# Designing a minibinder for a ribonuclease P protein

The target is the ribonuclease P protein component from a Chloroflexota bacterium.

Target sequence: MLIDSLNKGTDFNRVRRYGKREKYKFVTLSILSTQNDHFRLGFQISKKIGNAVRRNRIRRQIRHLFYEIFEKIVEQKRIKSLWILIYVSPDIDKVNFRDFRSYLYNYFNLID

Starting minibinder: MKKAKVRSVKKDGDSFLVLLDYFSDDGELKESLLAMVVYDEEDNELFWYILTSSNESISILNEVMRVSSIFKEIVKIIKKYQEEEEQ

All structures and binding effects described here are predicted by computation; none was measured in a laboratory.

## The binder's first helix and fourth strand

Q: Does the Ser59→Ala variant hold on to the target more tightly?

A: Seemingly not; its predicted grip stays similar. Ser59, in the binder's first helix, hydrogen-bonds to the backbone of target Arg78. Alanine lacks the hydroxyl and rests against target Ile79 instead, while binder Asn62 loses its contact there. The exchange appears even, and the starting design remains the parent for the next mutations.

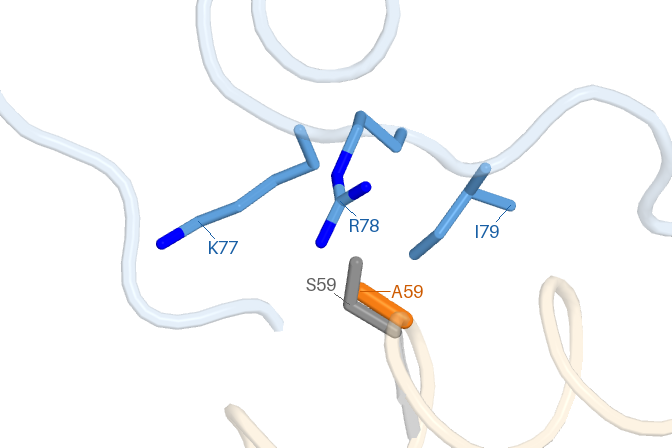
Ser59→Ala near target Lys77, Arg78 and Ile79, with old side chains in gray, new ones in orange and target residues in blue. Each close-up shows one of several predicted models, with close polar atoms joined by dashes; only those that persist from model to model count as bonds in the text.

Q: Will the target be bound less tightly after Val38→Ile and Phe47→Arg?

A: Yes, far less tightly, the prediction says. In the parent, Val38 on the third strand touches target Tyr18, and Phe47 on the fourth nestles among target Arg14, Leu32, Thr34 and Trp83. The variant cannot be placed reliably. A positive charge beside target Arg14 is a plausible cause, although the mutations are not separated.

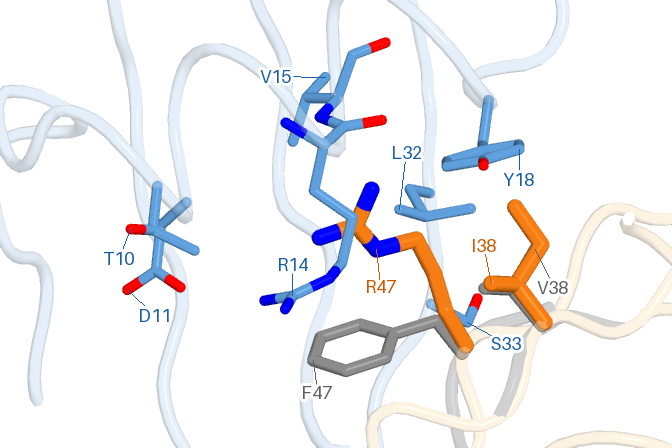
Phe47→Arg and Val38→Ile, overlaid on the parent's pose, near target Arg14, Tyr18 and Leu32.

Q: How should the design with Trp48→Tyr and Ile60→Val be ranked against the parent in binding the target?

A: Above it, by prediction. Tyr48 keeps the backbone pairing with target Ser33 and still lies against Ser33 and Thr34, but gives up tryptophan's contact with Gln35. Helix position 60 has no lasting target contact before or after.

Nearby hydrogen bonds shift. Binder Leu46 gains one to target Thr34, binder Asn62 trades target Ser33 for the backbone of Lys80 and Ser81, and binder Met65 releases target Gln35. The smaller ring may let the surfaces settle differently, but neither mutation is tested alone. Both enter the new parent.

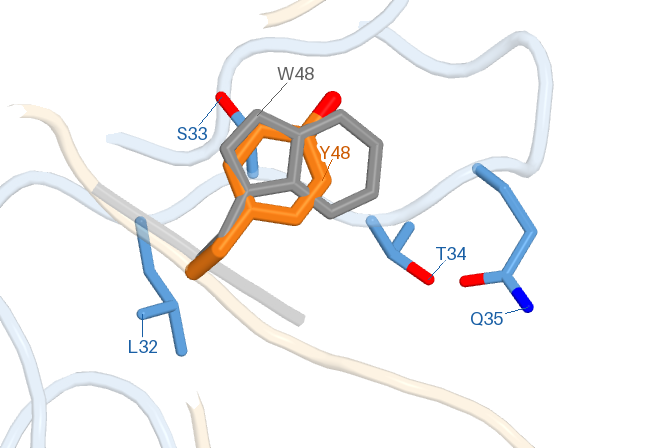
Trp48→Tyr beside target Ser33, Thr34 and Gln35.

Q: What is the expected affinity change for Leu46→Asn with Phe47→Tyr?

A: A large decrease. The parent's Leu46 bonds through its backbone to target Thr34 and Gln35, and the variant yields no dependable complex. Tyrosine may force a hydroxyl into Phe47's largely nonpolar pocket, while asparagine is less suited to strands than leucine. Either could contribute.

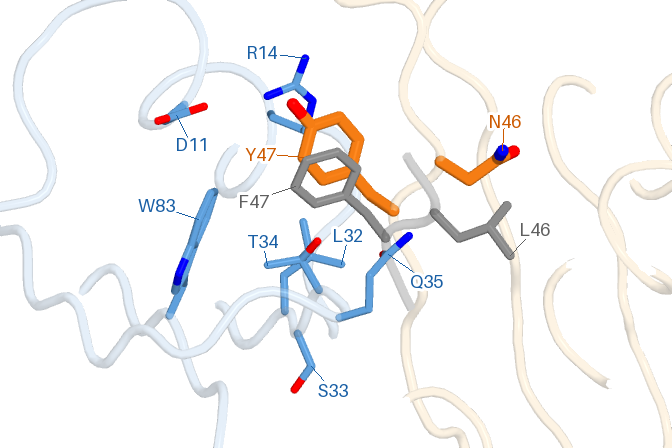
Phe47→Tyr and Leu46→Asn, overlaid on the parent's pose, near target Leu32, Thr34, Gln35 and Trp83.

## The sheet and its neighbors

Q: In your view, is Met36→Ala with Leu46→Ile a gain or a loss for binding?

A: A loss, as modelled. Ile46 preserves the backbone bonds to target Thr34 and Gln35, but alanine on the third strand no longer reaches target Tyr18 as methionine does. That missing contact may matter, though isoleucine's different shape could too.

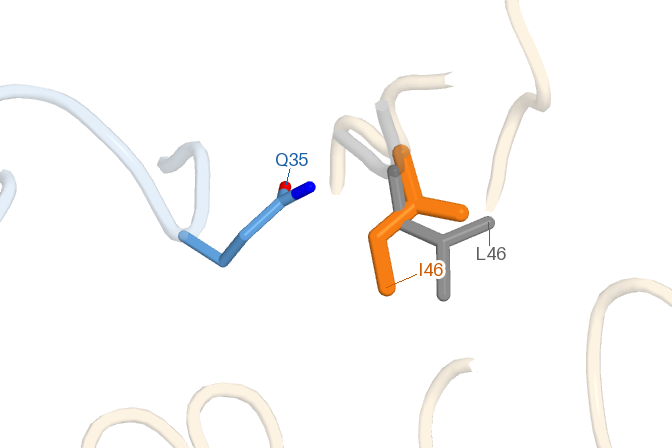
Leu46→Ile next to target Gln35.

Q: Which binds the target more strongly, the parent or the design with Tyr48→Asn and Asn62→Glu?

A: The parent, by a wide predicted margin, and the variant's placement is uncertain. Asparagine removes the ring lying over target Ser33 and Thr34. Glutamate, unlike Asn62, cannot donate side-chain hydrogen bonds, which could disrupt the links to the backbone of target Lys80 and Ser81.

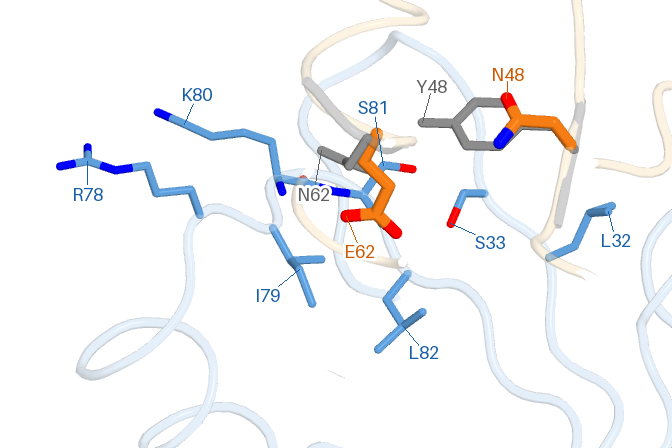
Asn62→Glu and Tyr48→Asn, overlaid on the parent's pose, near target Ser33, Ile79, Lys80 and Ser81.

Q: Does the variant with Asp14→Met and Asn44→Gln hold the target more tightly?

A: Seemingly not; its computed grip loosens. Asp14, in a binder loop, forms a salt bridge with target Arg17, which neutral methionine only grazes. Position 44, on the fourth strand, just brushes target Gln35 either way. Binder Met36 also loses target Tyr18, but the missing charge pair is the simplest suspect.

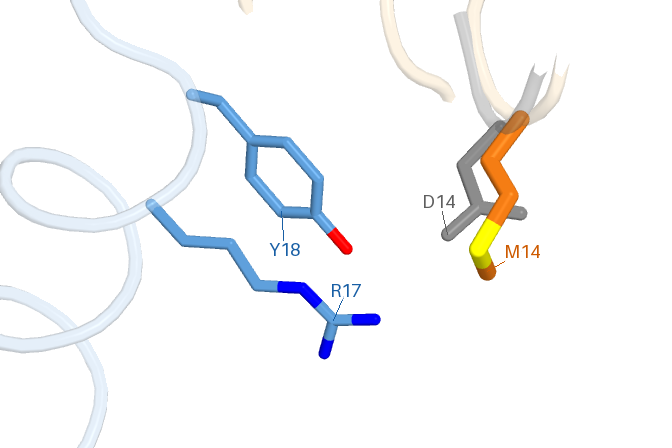
Asp14→Met beside target Arg17 and Tyr18.

Q: Will the target be bound less tightly after Tyr49→Leu and Ser59→Val?

A: Yes, much less tightly in the prediction, with no trustworthy binding arrangement. In this parent, Tyr49 on the fourth strand covers target Gly19 and Lys20, and Ser59 sits against target Arg78. Since alanine is tolerated at 59, valine's branching may be awkward there, but leucine could equally be responsible.

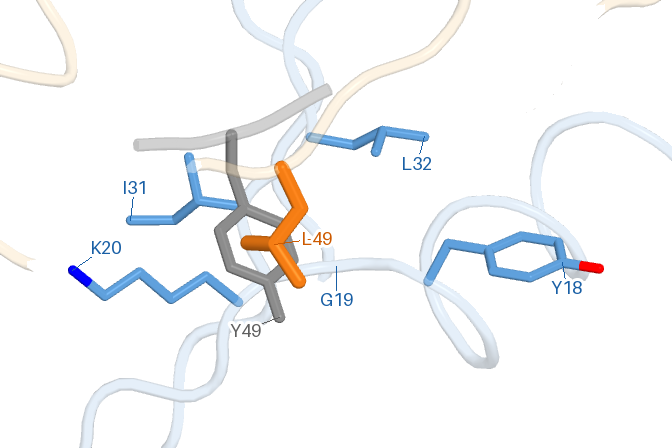
Tyr49→Leu near target Tyr18, Gly19 and Lys20.

Q: Where should Phe47→Gln rank against the parent for binding?

A: Far below it, computationally, and no convincing complex emerges. This lone mutation shows the importance of position 47. A flexible, polar amide presumably cannot replace a flat, nonpolar ring among target Arg14, Leu32, Thr34 and Trp83.

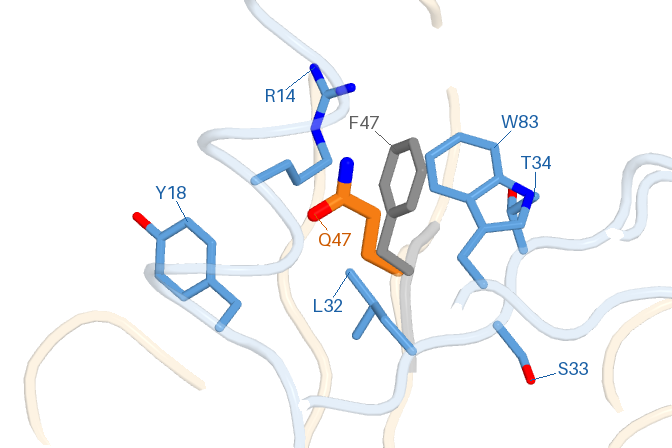
Phe47→Gln, overlaid on the parent's pose, among target Arg14, Leu32, Thr34 and Trp83.

## Near the target's Lys20

Q: What affinity change is expected for Thr52→Glu?

A: A decrease. This binder loop position only skims target Lys20 with either side chain, so the added negative charge forms no salt bridge. Binder Asn55 even gains a contact with target Phe108. The contacts do not explain the decline.

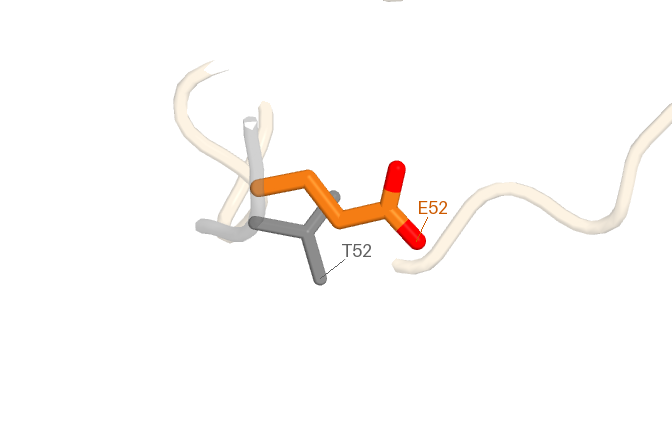
Thr52→Glu, with no target residue close enough to be drawn.

Q: Would you call Tyr49→Ala a gain or a loss for binding?

A: A predicted gain. Alanine still touches target Lys20, although the Gly19 contact and binder Ile50's backbone bond to Lys20 disappear. Elsewhere, binder Ser15 meets target Tyr18, and binder Ile58 meets target Tyr107. Removing the bulky ring may allow a better overall seating, which the larger leucine need not offer. This design becomes the parent.

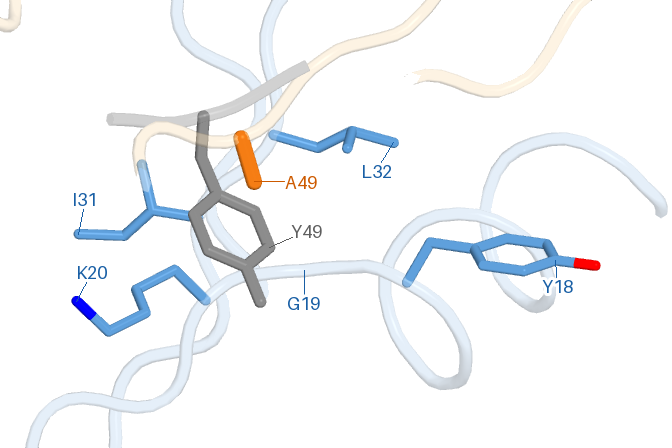
Tyr49→Ala near target Tyr18, Gly19 and Lys20.

## Facing the target's Tyr18, Leu32 and Ser33

Q: Rank Phe47→Arg with Tyr48→Asn against the parent: which binds more strongly?

A: The parent is predicted to be far stronger, and the variant finds no reliable position. The mutations strip away both the ring in the target's Leu32 and Trp83 pocket and the ring over its Ser33 and Thr34. Each substitution has already appeared in a poorly ranked pair, but their separate costs remain unknown.

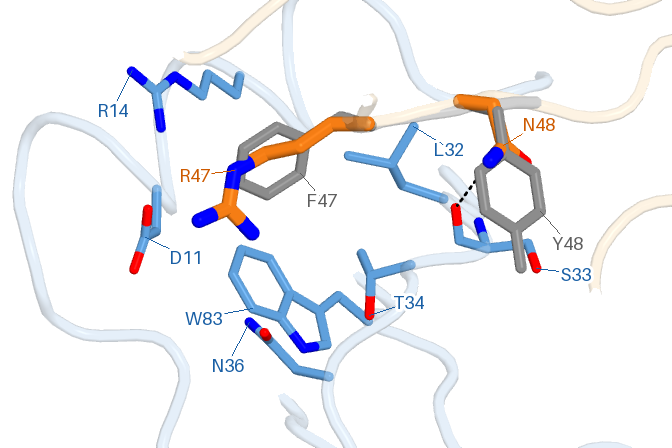
Phe47→Arg and Tyr48→Asn near target Arg14, Leu32, Ser33 and Trp83.

Q: Does the Val38→Trp variant grip the target more tightly?

A: Seemingly not; its modelled grip loosens greatly. Tryptophan keeps valine's contact with target Tyr18 and adds Leu32, while binder Asp40 comes against target Arg14. However, binder Asp14 loses its hydrogen bond and contact with Tyr18, and binder Ser15 loses touch with it too. The large ring probably crowds these neighbors away.

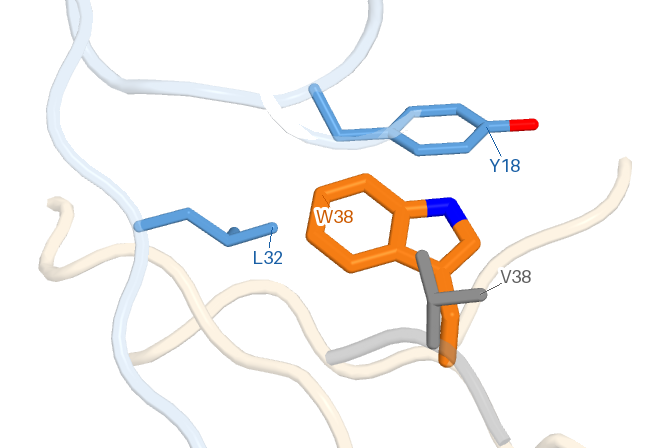
Val38→Trp against target Tyr18 and Leu32.

Q: Will the target be bound less tightly after Met36→Gln and Tyr48→Val?

A: Yes, far less tightly, as computed. Gln36 still touches target Tyr18. Val48 keeps the backbone pairing with target Ser33 but loses the ring's contacts with Ser33 and Thr34. Binder Asp14, Glu56 and Ile58 also lose interactions with target Tyr18, Lys77 and Ile79, respectively. Backbone pairing alone may be insufficient at 48, though glutamine's share is unknown.

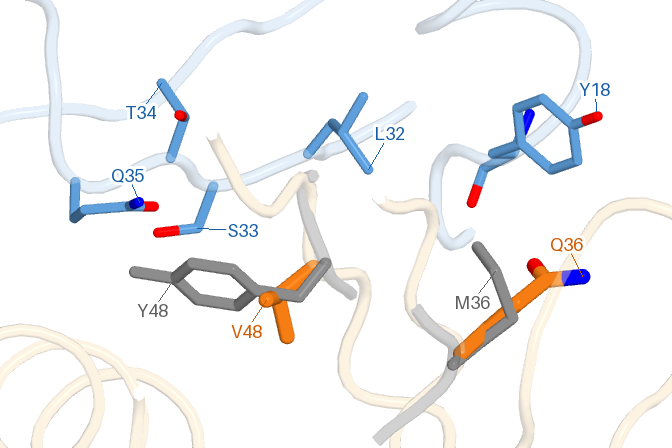
Tyr48→Val and Met36→Gln near target Tyr18, Ser33 and Thr34.

Q: How should Phe47→Trp be ranked against the parent for binding?

A: Far below it, by prediction. Tryptophan touches the same target residues as phenylalanine, yet binder Ser15 loses target Tyr18, binder Glu45 loses its hydrogen bond to target Thr34, and binder Glu56 loses its salt bridge to target Lys77. The pocket seems to demand the right size as well as nonpolar character.

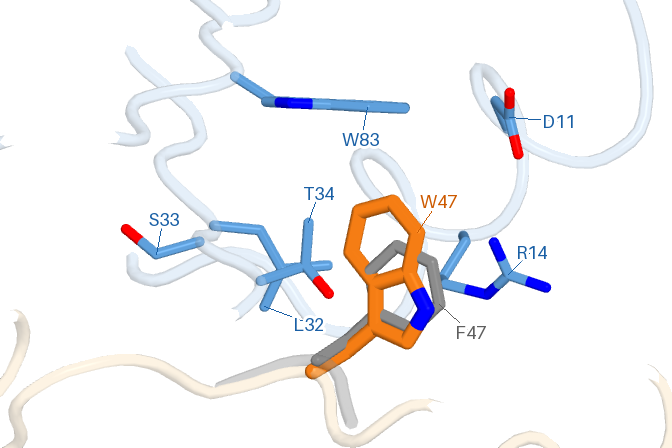
Phe47→Trp among target Arg14, Leu32, Thr34 and Trp83.

## Around the edges of the interface

Q: What is the expected affinity change for Asn55→Ala with Glu56→Arg?

A: None to speak of. Asn55, in a binder loop, lies against target Tyr107 and bonds to its backbone, whereas alanine hardly reaches it. At helix position 56, arginine forfeits glutamate's salt bridge to target Lys77 and hydrogen bond to Asn109. These polar links may be worth little because water competes for them. The parent is unchanged.

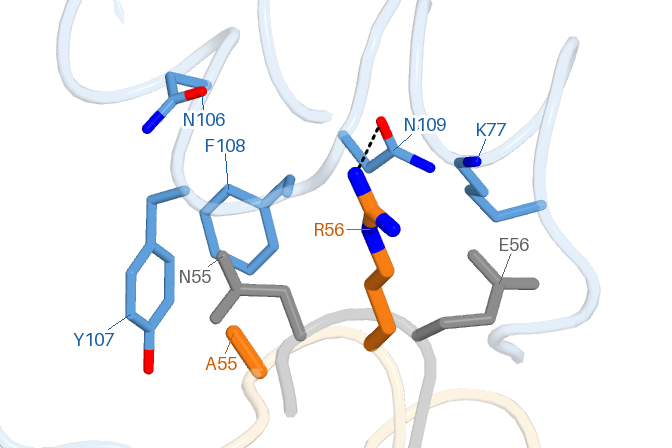
Asn55→Ala and Glu56→Arg near target Lys77, Tyr107 and Asn109.

Q: Is Leu46→Tyr with Glu63→Tyr a gain or a loss for binding?

A: Seemingly a heavy loss, with no credible complex predicted. The parent's Leu46 makes backbone bonds to target Thr34 and Gln35, while helix residue Glu63 only glances off target Arg78. Added bulk could disturb either site, but the cause is unresolved.

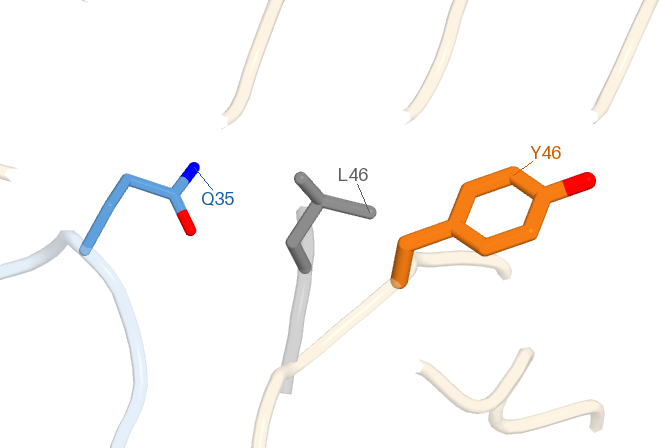
Leu46→Tyr, overlaid on the parent's pose, beside target Gln35.

Q: Which binds more strongly, the parent or the design with Met36→Arg and Phe71→Trp?

A: The variant appears stronger in the prediction. Yet Arg36 has only slight contact with target Tyr18, and Trp71, in the second helix, with target Gln35, both less than their predecessors. Binder Ala49 now touches target Gly19, and binder Asn55 shifts from target Tyr107 to Asn109. These contacts offer no clear explanation, and neither mutation can be credited alone. Both are kept.

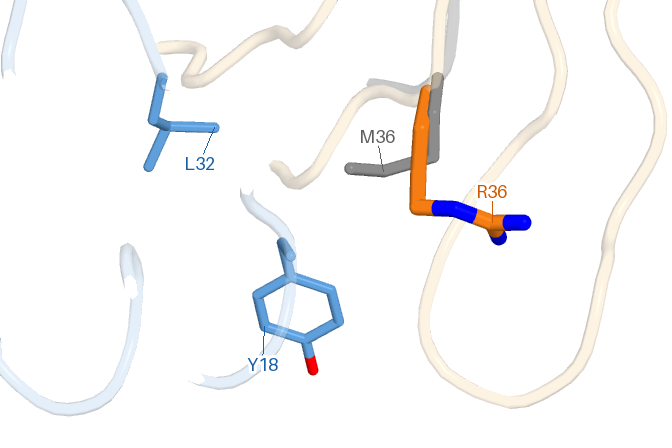
Met36→Arg near target Tyr18 and Leu32.

## What the target wants from a binder

The best design carries Met36→Arg, Trp48→Tyr, Tyr49→Ala, Ile60→Val and Phe71→Trp. It is predicted to bind far better than the starting design, with a confidently modelled interface.

Final sequence: MKKAKVRSVKKDGDSFLVLLDYFSDDGELKESLLARVVYDEEDNELFYAILTSSNESISVLNEVMRVSSIWKEIVKIIKKYQEEEEQ

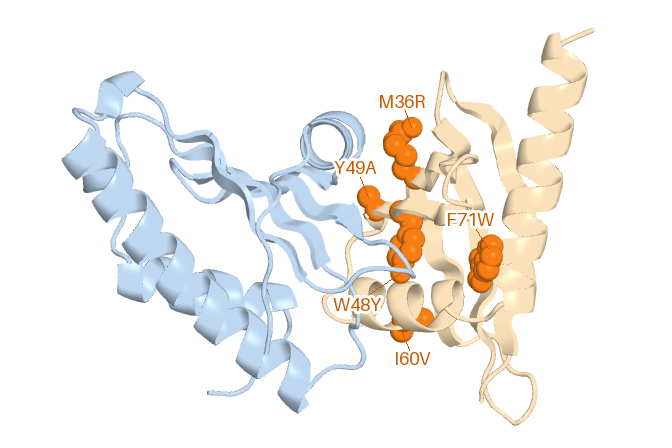
The final complex, with the target in pale blue, the binder in pale orange and side chains that differ from the start as orange spheres.

The predictions favor an interface built on the binder's fourth strand, with backbone bonds from positions 46 and 48 to target Ser33, Thr34 and Gln35. Phenylalanine suits position 47, among target Arg14, Leu32, Thr34 and Trp83. An aromatic ring, particularly tyrosine, appears to suit 48, and small alanine suits 49. Every design replacing Leu46 ranks lower, though always with another mutation.

Around this strand, the favored design keeps compact Val38 against target Tyr18, and acidic Asp14 and Asp40 opposite target Arg17 and Arg14. In the binder's first helix, nonpolar Ile58 meets target Ile79, Tyr107 and Phe108, while the Asn62 amide bonds to target Ser33 and the backbone of Lys80 and Ser81. Binder positions 55 and 56 look more forgiving, and 59 accepts alanine.

The predictions argue against polar or oversized side chains at binder position 47, tryptophan at 38 and glutamate at 52. Less directly, they discourage losing the ring at 48 or the negative charge at 14. Here a larger side chain can keep or even add contacts while lowering the predicted affinity.